# Designing a minibinder for a Chitinibacteraceae oxidoreductase

The starting design is a 93-residue helical minibinder that rests two of its helices against an NAD(P)H-dependent oxidoreductase from Chitinibacteraceae. All structures here are modeled, so every effect on binding is a prediction rather than a measurement.

Target sequence: MNKNIKLVAISGSLRAASCNSALLRAVKAMAPIHIQVSLFEQMAFIPPFNPDINIDEFPLLAQLRDQIIAADGVLIASPEYAHGISGVMKNLLDWMVNTPAFVNKPVAILNAAPRAHHAFDSLKEVLTMMSANLLYEASITVPVIGEIKTTEAILRTPLICMDILKSLASFSEFDQATID

Starting binder: MSEELFKELEKILEEFEEEMKKRGYSEEDLDEIRLIFMVIEKMFEMVPEEQKEKFVKLIKALGKPELKSGKIDFSDLQLKVIELFKKLQEKNQ

Here is the predicted structure of the unmutated complex.
């Protein structure tokens, strides 16, 4: 019997042709019915973090926070800019630091660039500091390079699809093991 | 019984590969189909138990026209497998 799993997927790129965004769309397209993947693609509308302002003043942010709190897990795909997390992704995480959204939250990092280890390492450190539960087996590096840059191209590539399915299955297996 | 259905699925995939060999498909073509088989087997694990028998039947039906065409477009076949997987799970809504 398959338990219903709710995942929030967050892209750290504003580019229309983002490989990271295309990867998350492919994850959503491949998710079985018991795994609901909600994509957050409105990063451009999140204001710069300001600790003097209540997150509830921004309905989009407050809604995302509440979605993450209610979710069984989070998928993050971010490009590497200047050897670090993209600015928009770090900005979102800054807004979430003083919320319960990531506390003990299962998180997988999906990396569309094999050589982007600085961003991956930085995300791991930030999420650990936020008390997230990083799922090692669900976090993958997918070689989305060359001609494999669109969601359709990803879905036509069996090896990448296999990695996506393994990542999704890890959330189901983790939830089972935690309960038992 | 998932174990029995999985064995049936494996037999269907093996028979497909054997027929490709009889028709003279290259080792490169066989390698391509084996990658797609791995996806199909993983999908079987993830399909709800009550739909696994239907999944196996649909995979079998998908393969017959592909062999008769005489030229398999593996990229298109991969996409068809994904569409089948998604539509199967949506049919109960």
């Amino acid at each position: 019997m398959n338990k219903n799993i709710k995942l929030v997927a967050i892209s750290g790129s504003l580019r229309a042709a983002s490989c990271n965004s295309a990867l998350l769309r492919a994850v959503k397209a491949m998710a079985p019915i018991h795994i609901q993947v909600s994509l957050f693609e409105q990063m451009a509308f999140i204001p710069p973090f300001n600790p003097d302002i209540n997150i509830d003043e921004f309905p989009l942010l407050a809604q995302l926070r509440d979605q993450i709190i209610a979710a069984d897990g989070v998928l993050i795909a971010s490009p590497e800019y200047a050897h670090g997390i993209s600015g928009v992704m770090k900005n979102l995480l800054d807004w979430m630091v003083n919320t319960p959204a990531f506390v003990n939250k299962p998180v997988a990092i999906l990396n569309a660039a094999p050589r982007a280890h600085h961003a991956f390492d930085s995300l791991k450190e930030v999420l650990t500091m936020m008390s997230a539960n990083l799922l090692y087996e669900a976090s993958i590096t997918v070689p989305v390079i060359g001609e494999i840059k669109t969601t359709e191209a990803i879905l036509r590539t069996p090896l990448i699809c296999m990695d996506i399915l393994k990542s999704l299955a890890s959330f189901s297996e983790f939830d089972q093991a935690t309960i038992d | 019984m998932s174990e029995e259905l999985f064995k049936e699925l494996e037999k269907i995939l093996e028979e497909f590969e054997e027929e490709m060999k009889k028709r003279g498909y290259s080792e490169e073509d066989l390698d391509e189909i084996r990658l797609i088989f791995m996806v199909i087997e993983k999908m079987f694990e993830m399909v709800p138990e009550e739909q696994k028998e239907k999944f196996v039947k649909l995979i079998k039906a998908l393969g017959k026209p592909e062999l008769k065409s005489g030229k398999i477009d593996f990229s298109d076949l991969q996409l068809k497998v994904i569409e089948l997987f998604k539509k199967l799970q949506e049919k109960n809504q």

Binder helix 2 lays Leu35, Val39, Lys42 and Met46 along a largely hydrophobic target helix running from Pro158 to Ala169. On binder helix 4, Ser75, Gln78 and Leu79 gather around target Arg156, Ile82 meets Met30 and Leu155, and Phe85 and Gln89 reach the loop containing Pro32. Each mutant is made from the best design so far, the current lead, and compared with it.

## The faces of helices 2 and 4

For Leu35→Tyr/Ile82→Val/Glu90→Ser, the predicted call is far worse. Binder Leu35 originally lies against target Pro158 and Leu159, and Ile82 against Met30 and Leu155, while Glu90 has no lasting contact. The mutant has no reliable placement on the target. Tyrosine may be too bulky at position 35, but the three effects cannot be separated.

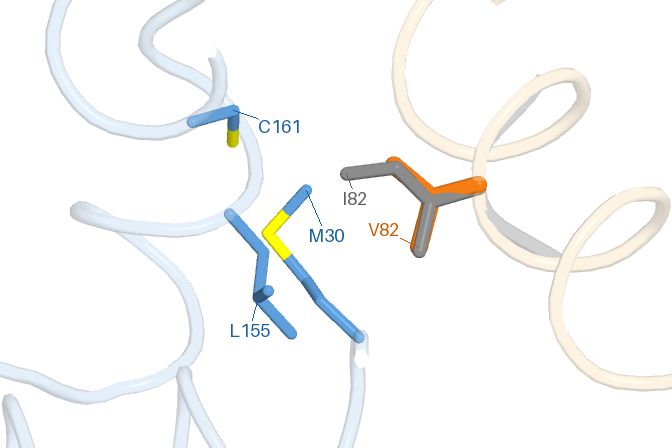
Ile82→Val near target Met30, Leu155 and Cys161, with the mutant laid onto the earlier pose; old side chains are gray, new ones orange and target residues blue. In every panel, a dashed line is a polar contact in that particular model; some don't hold up in repeat predictions, and the text doesn't count them.

Met43→Ile/Met46→Leu/Ile82→Tyr seems, in the model, to hurt binding badly. In the lead, binder Met46 nestles among target Pro32, Leu165, Leu168 and Ala169, and Met43 grazes Met30 and Leu165. Again no trustworthy complex emerges. Branched side chains may fit less well than flexible methionines, though the tyrosine could equally be responsible.

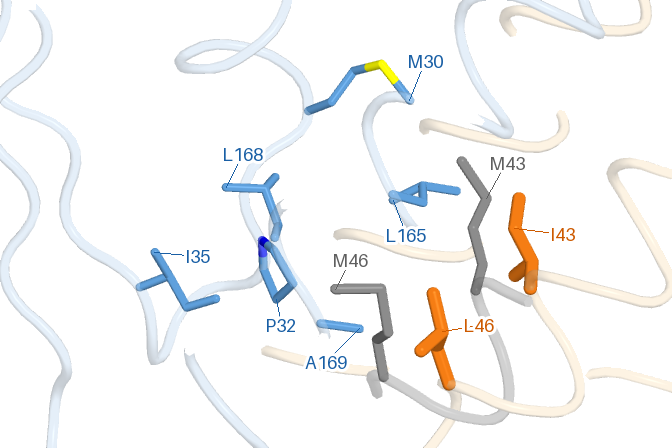
Met43→Ile and Met46→Leu, with target Met30, Pro32, Leu165, Leu168 and Ala169.

## The rim beside target Met162

By the model's reckoning, Met38→Phe gives a much weaker binder than the current lead. Binder Met38 only brushes target Met162, yet with phenylalanine the binder's position becomes uncertain. A rigid ring may be awkward at this rim, although so light a contact hardly explains so large a loss.

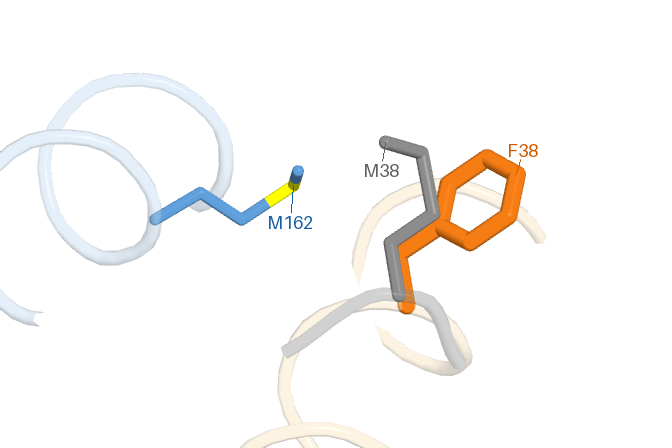
Met38→Phe beside target Met162.

In silico, Met38→Asp should raise affinity for the target. Aspartate touches target Met162 just as lightly as methionine does, but binder Val39 now reaches it too. A short, charged side chain suits an exposed edge and may let its hydrophobic neighbor settle closer. This mutant becomes the lead.

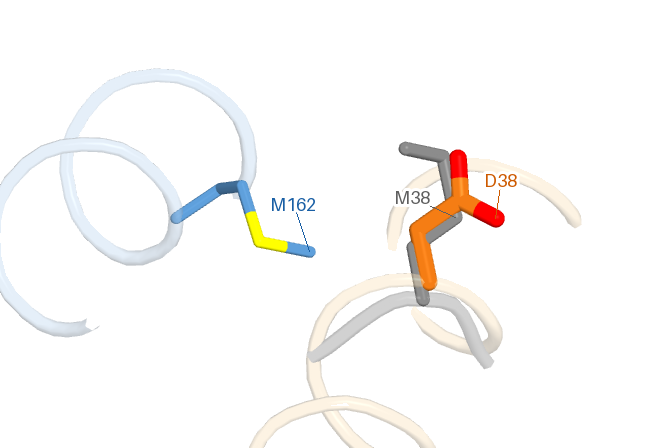
Met38→Asp beside target Met162.

## Around target Met30 and the adjoining loop

The Ile82→Val mutant is expected to bind more avidly than the current lead. Valine keeps isoleucine's contacts with target Met30 and Leu155 while being one carbon smaller, so the contacts do not explain the gain. Val82 is carried forward. It also appeared in the first mutant, a reminder that a group's outcome says little about each member.

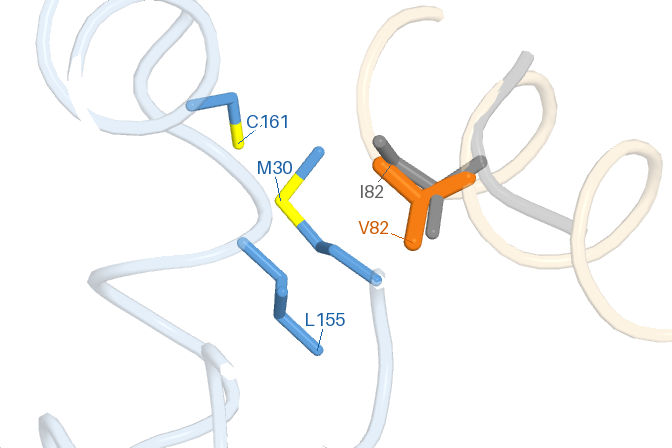
Ile82→Val, with target Met30, Leu155 and Cys161.

For Lys11→Gln/Lys42→Met/Phe85→Tyr, the predicted call is better. Binder position 11 makes no steady contact before or after. Met42 keeps lysine's contacts with target Met162, Leu165 and Lys166, but removes a positive charge from beside that target lysine. Whereas Phe85 rests on Pro32, Tyr85 lies against Met30 and hydrogen-bonds to its backbone.

Elsewhere, binder Gln78 gains a hydrogen bond to the backbone of target Leu155. The salt bridge from binder Asp76 to Arg156 disappears, as do Val82's contact with Met30 and Gln89's packing against Ile33. No single substitution can take the credit, and all three enter the lead.

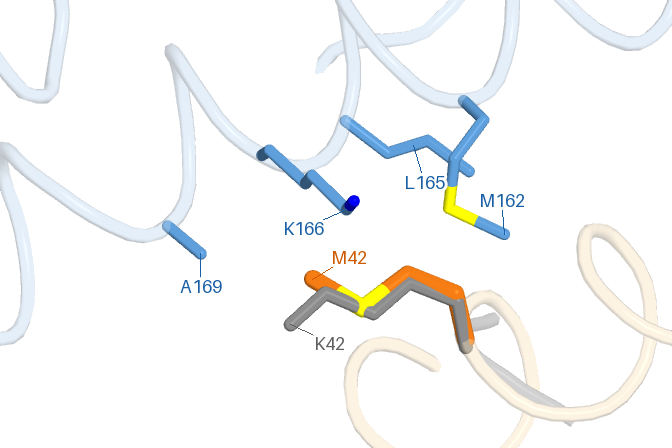
Lys42→Met, with target Met162, Leu165, Lys166 and Ala169.

Tyr85→Leu seems, computationally, to hurt binding severely. Leucine still touches target Met30 but cannot hydrogen-bond to it through its side chain. Binder Gln78 and Gln89 also lose their bonds to the backbones of Leu155 and Ile33. New contacts, including a Gln89 bond to target Ala31, do not compensate, which suggests that tyrosine helps position helix 4.

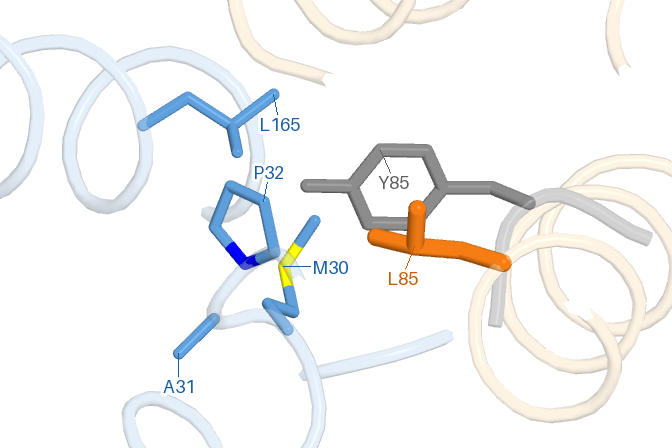
Tyr85→Leu, with target Met30, Ala31, Pro32 and Leu165.

## The ends and edges of the contact surface

By the model's reckoning, Ile36→Glu/Asp38→Ser/Gln89→His is a far weaker binder than the current lead. In the lead, binder Ile36 touches target Pro158, Asp38 skims Met162, and Gln89 lies on Pro32 while bonding to the Ile33 backbone. The mutant finds no dependable binding position. A charge against proline or the loss of glutamine's bond could each be costly.

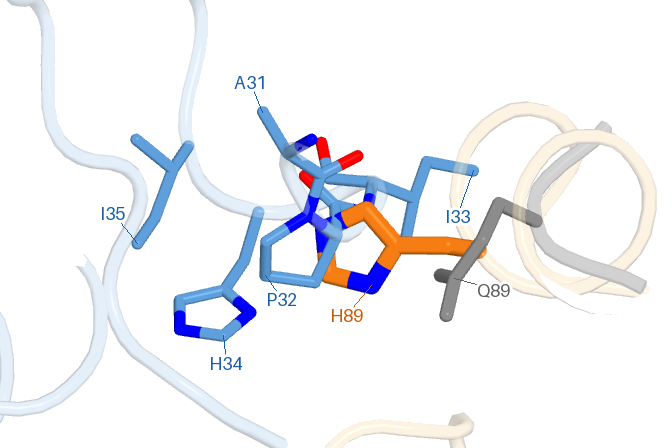
Gln89→His near target Pro32, Ile33 and His34, with the mutant laid onto the earlier pose.

In silico, Glu32→Phe should lower affinity. Binder Glu32 has no stable target contact, whereas phenylalanine meets target Pro32, His34, Ile35, Leu168 and Ala169 in a shifted pose. Binder Val39 gains Cys161, but Gln78 loses its bond to Leu155. The new hydrophobic patch apparently fails to repay the rearrangement.

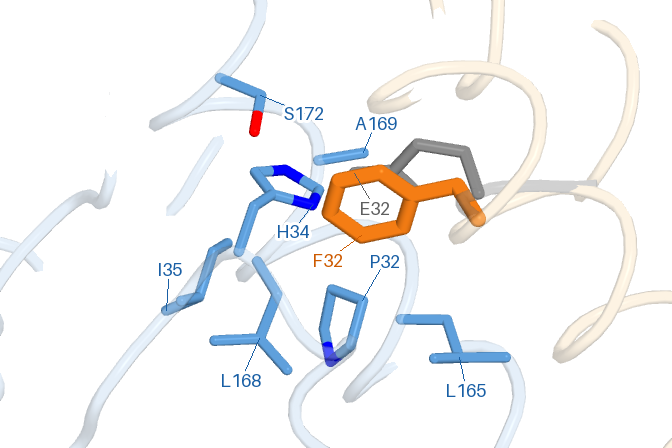
Glu32→Phe near target Pro32, His34, Ile35, Leu168 and Ala169, with the old binder laid onto the new pose.

## Helix 4 from target Arg156 to the loop

The Asp38→Met/Gln78→Asn/Leu79→Phe mutant is expected to bind about as well as the current lead. Binder Met38 presses more firmly on target Met162. Asn78 preserves glutamine's bond to Leu155 and its contacts with Arg156 and Pro158, while Phe79 adds Leu155 to leucine's partners, Glu152 and Arg156. At target Arg156, the Asp76 salt bridge returns and the Ser75 hydrogen bond goes. Gains and losses may cancel, and the lead stays.

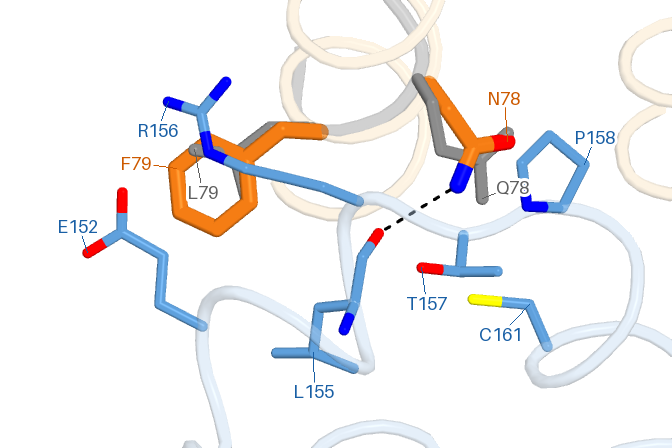
Gln78→Asn and Leu79→Phe, with target Glu152, Leu155, Arg156 and Pro158.

For Leu79→Phe alone, the predicted call is no real difference. The ring again keeps target Glu152 and Arg156 and reaches Leu155. There seems to be room for it, but no reward, so Leu79 remains.

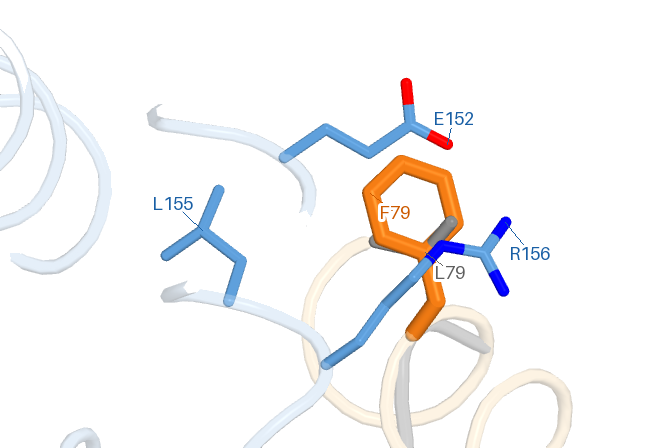
Leu79→Phe, with target Glu152, Leu155 and Arg156.

Val82→Phe seems to matter little for predicted binding. Valine touches only target Leu155 in this lead, and phenylalanine extends to Ala29 and Met30. Binder Asp76 regains its salt bridge, while Gln78 loses its backbone bond, perhaps an even trade. Val82 stays, although smallness is evidently not required here.

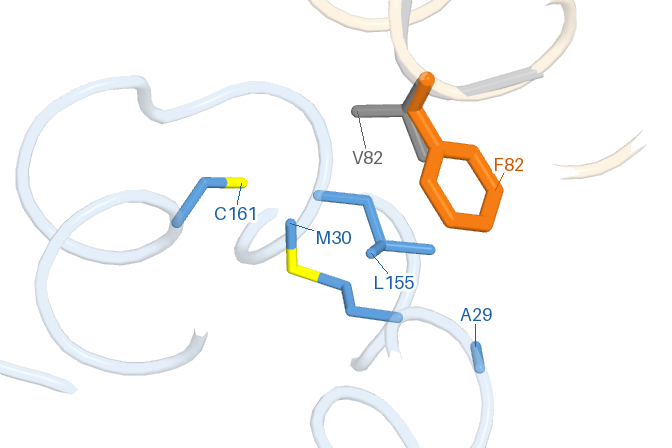
Val82→Phe, with target Ala29, Met30, Leu155 and Cys161.

By the model's reckoning, Lys86→Phe is about as good a binder as the current lead. The ring keeps lysine's contact with target Ala29 and adds Met30 and Leu155, while binder Val39 loses Met162. Extra aromatic surface brings no net gain, and the substitution is not kept.

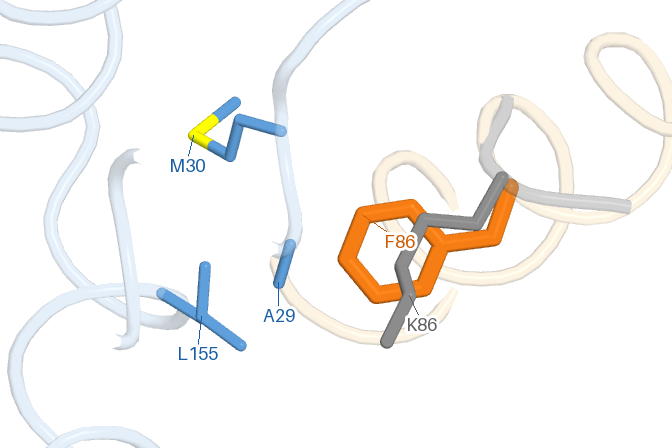
Lys86→Phe, with target Ala29, Met30 and Leu155.

In silico, Ile36→Gln/Asp76→Ser/Gln89→Met should lower affinity sharply. Binder Ile36 normally meets target Pro158, Asp76 only grazes Arg156, and Gln89 bonds to the Ile33 backbone. The mutant cannot be placed with confidence. Like the earlier mutant altering positions 36 and 89, it replaces a hydrophobic contact with a polar group and removes the glutamine, so either could be responsible.

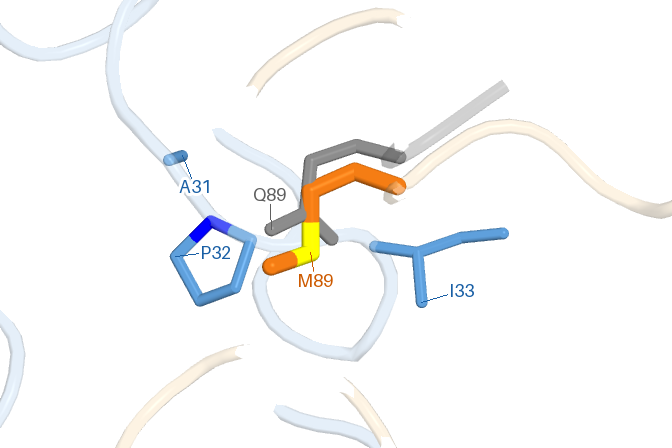
Gln89→Met, with target Ala31, Pro32 and Ile33.

The Tyr85→Met mutant is expected to bind far less avidly than the current lead. Methionine rests on target Pro32, giving up both the contact with Met30 and the hydrogen bond. As with leucine, binder Gln78 loses its backbone bond and Gln89 switches from Ile33 to Ala31. Hydrophobicity alone seems unable to replace tyrosine's ring and hydroxyl.

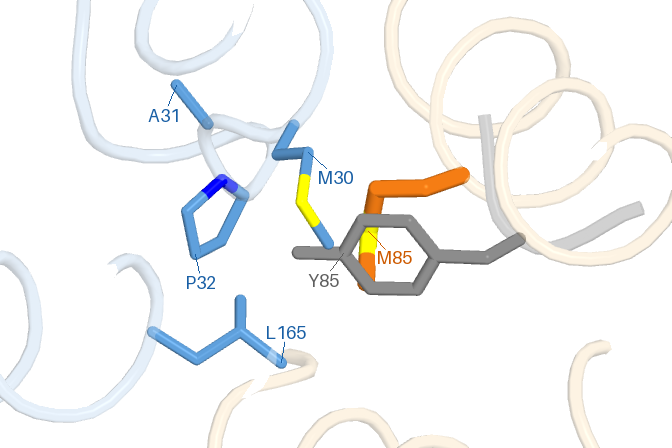
Tyr85→Met, with target Met30, Ala31, Pro32 and Leu165.

## What this target wants

The best design carries Lys11→Gln/Met38→Asp/Lys42→Met/Ile82→Val/Phe85→Tyr. It is predicted to bind far better than the starting design, and its interface is modeled with confidence.

Final binder: MSEELFKELEQILEEFEEEMKKRGYSEEDLDEIRLIFDVIEMMFEMVPEEQKEKFVKLIKALGKPELKSGKIDFSDLQLKVVELYKKLQEKNQ

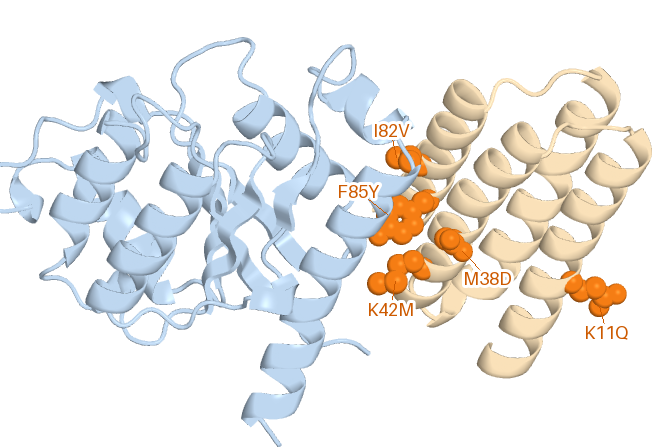
The final complex, with the target pale blue, the binder pale orange and side chains that differ from the start as orange spheres.

On binder helix 2, the predictions favor a hydrophobic stripe: Leu35, Ile36 and Val39 around target Pro158, then Met42 and Met46 around Leu165. None of these is tested singly. At rim position 38, aspartate is favored and phenylalanine is best avoided, as it is at position 32.

On helix 4, they favor hydrogen bonds to the target backbone. Tyr85, bonded to Met30, has the clearest support, and neither leucine nor methionine replaces it. Gln89 bonds to Ile33, and an amide at position 78 to Leu155. Between these anchors, Leu79 and Val82 suffice, and phenylalanine at 79, 82 or 86 adds contact without predicted benefit. The predictions also argue against making position 36 polar while replacing Gln89.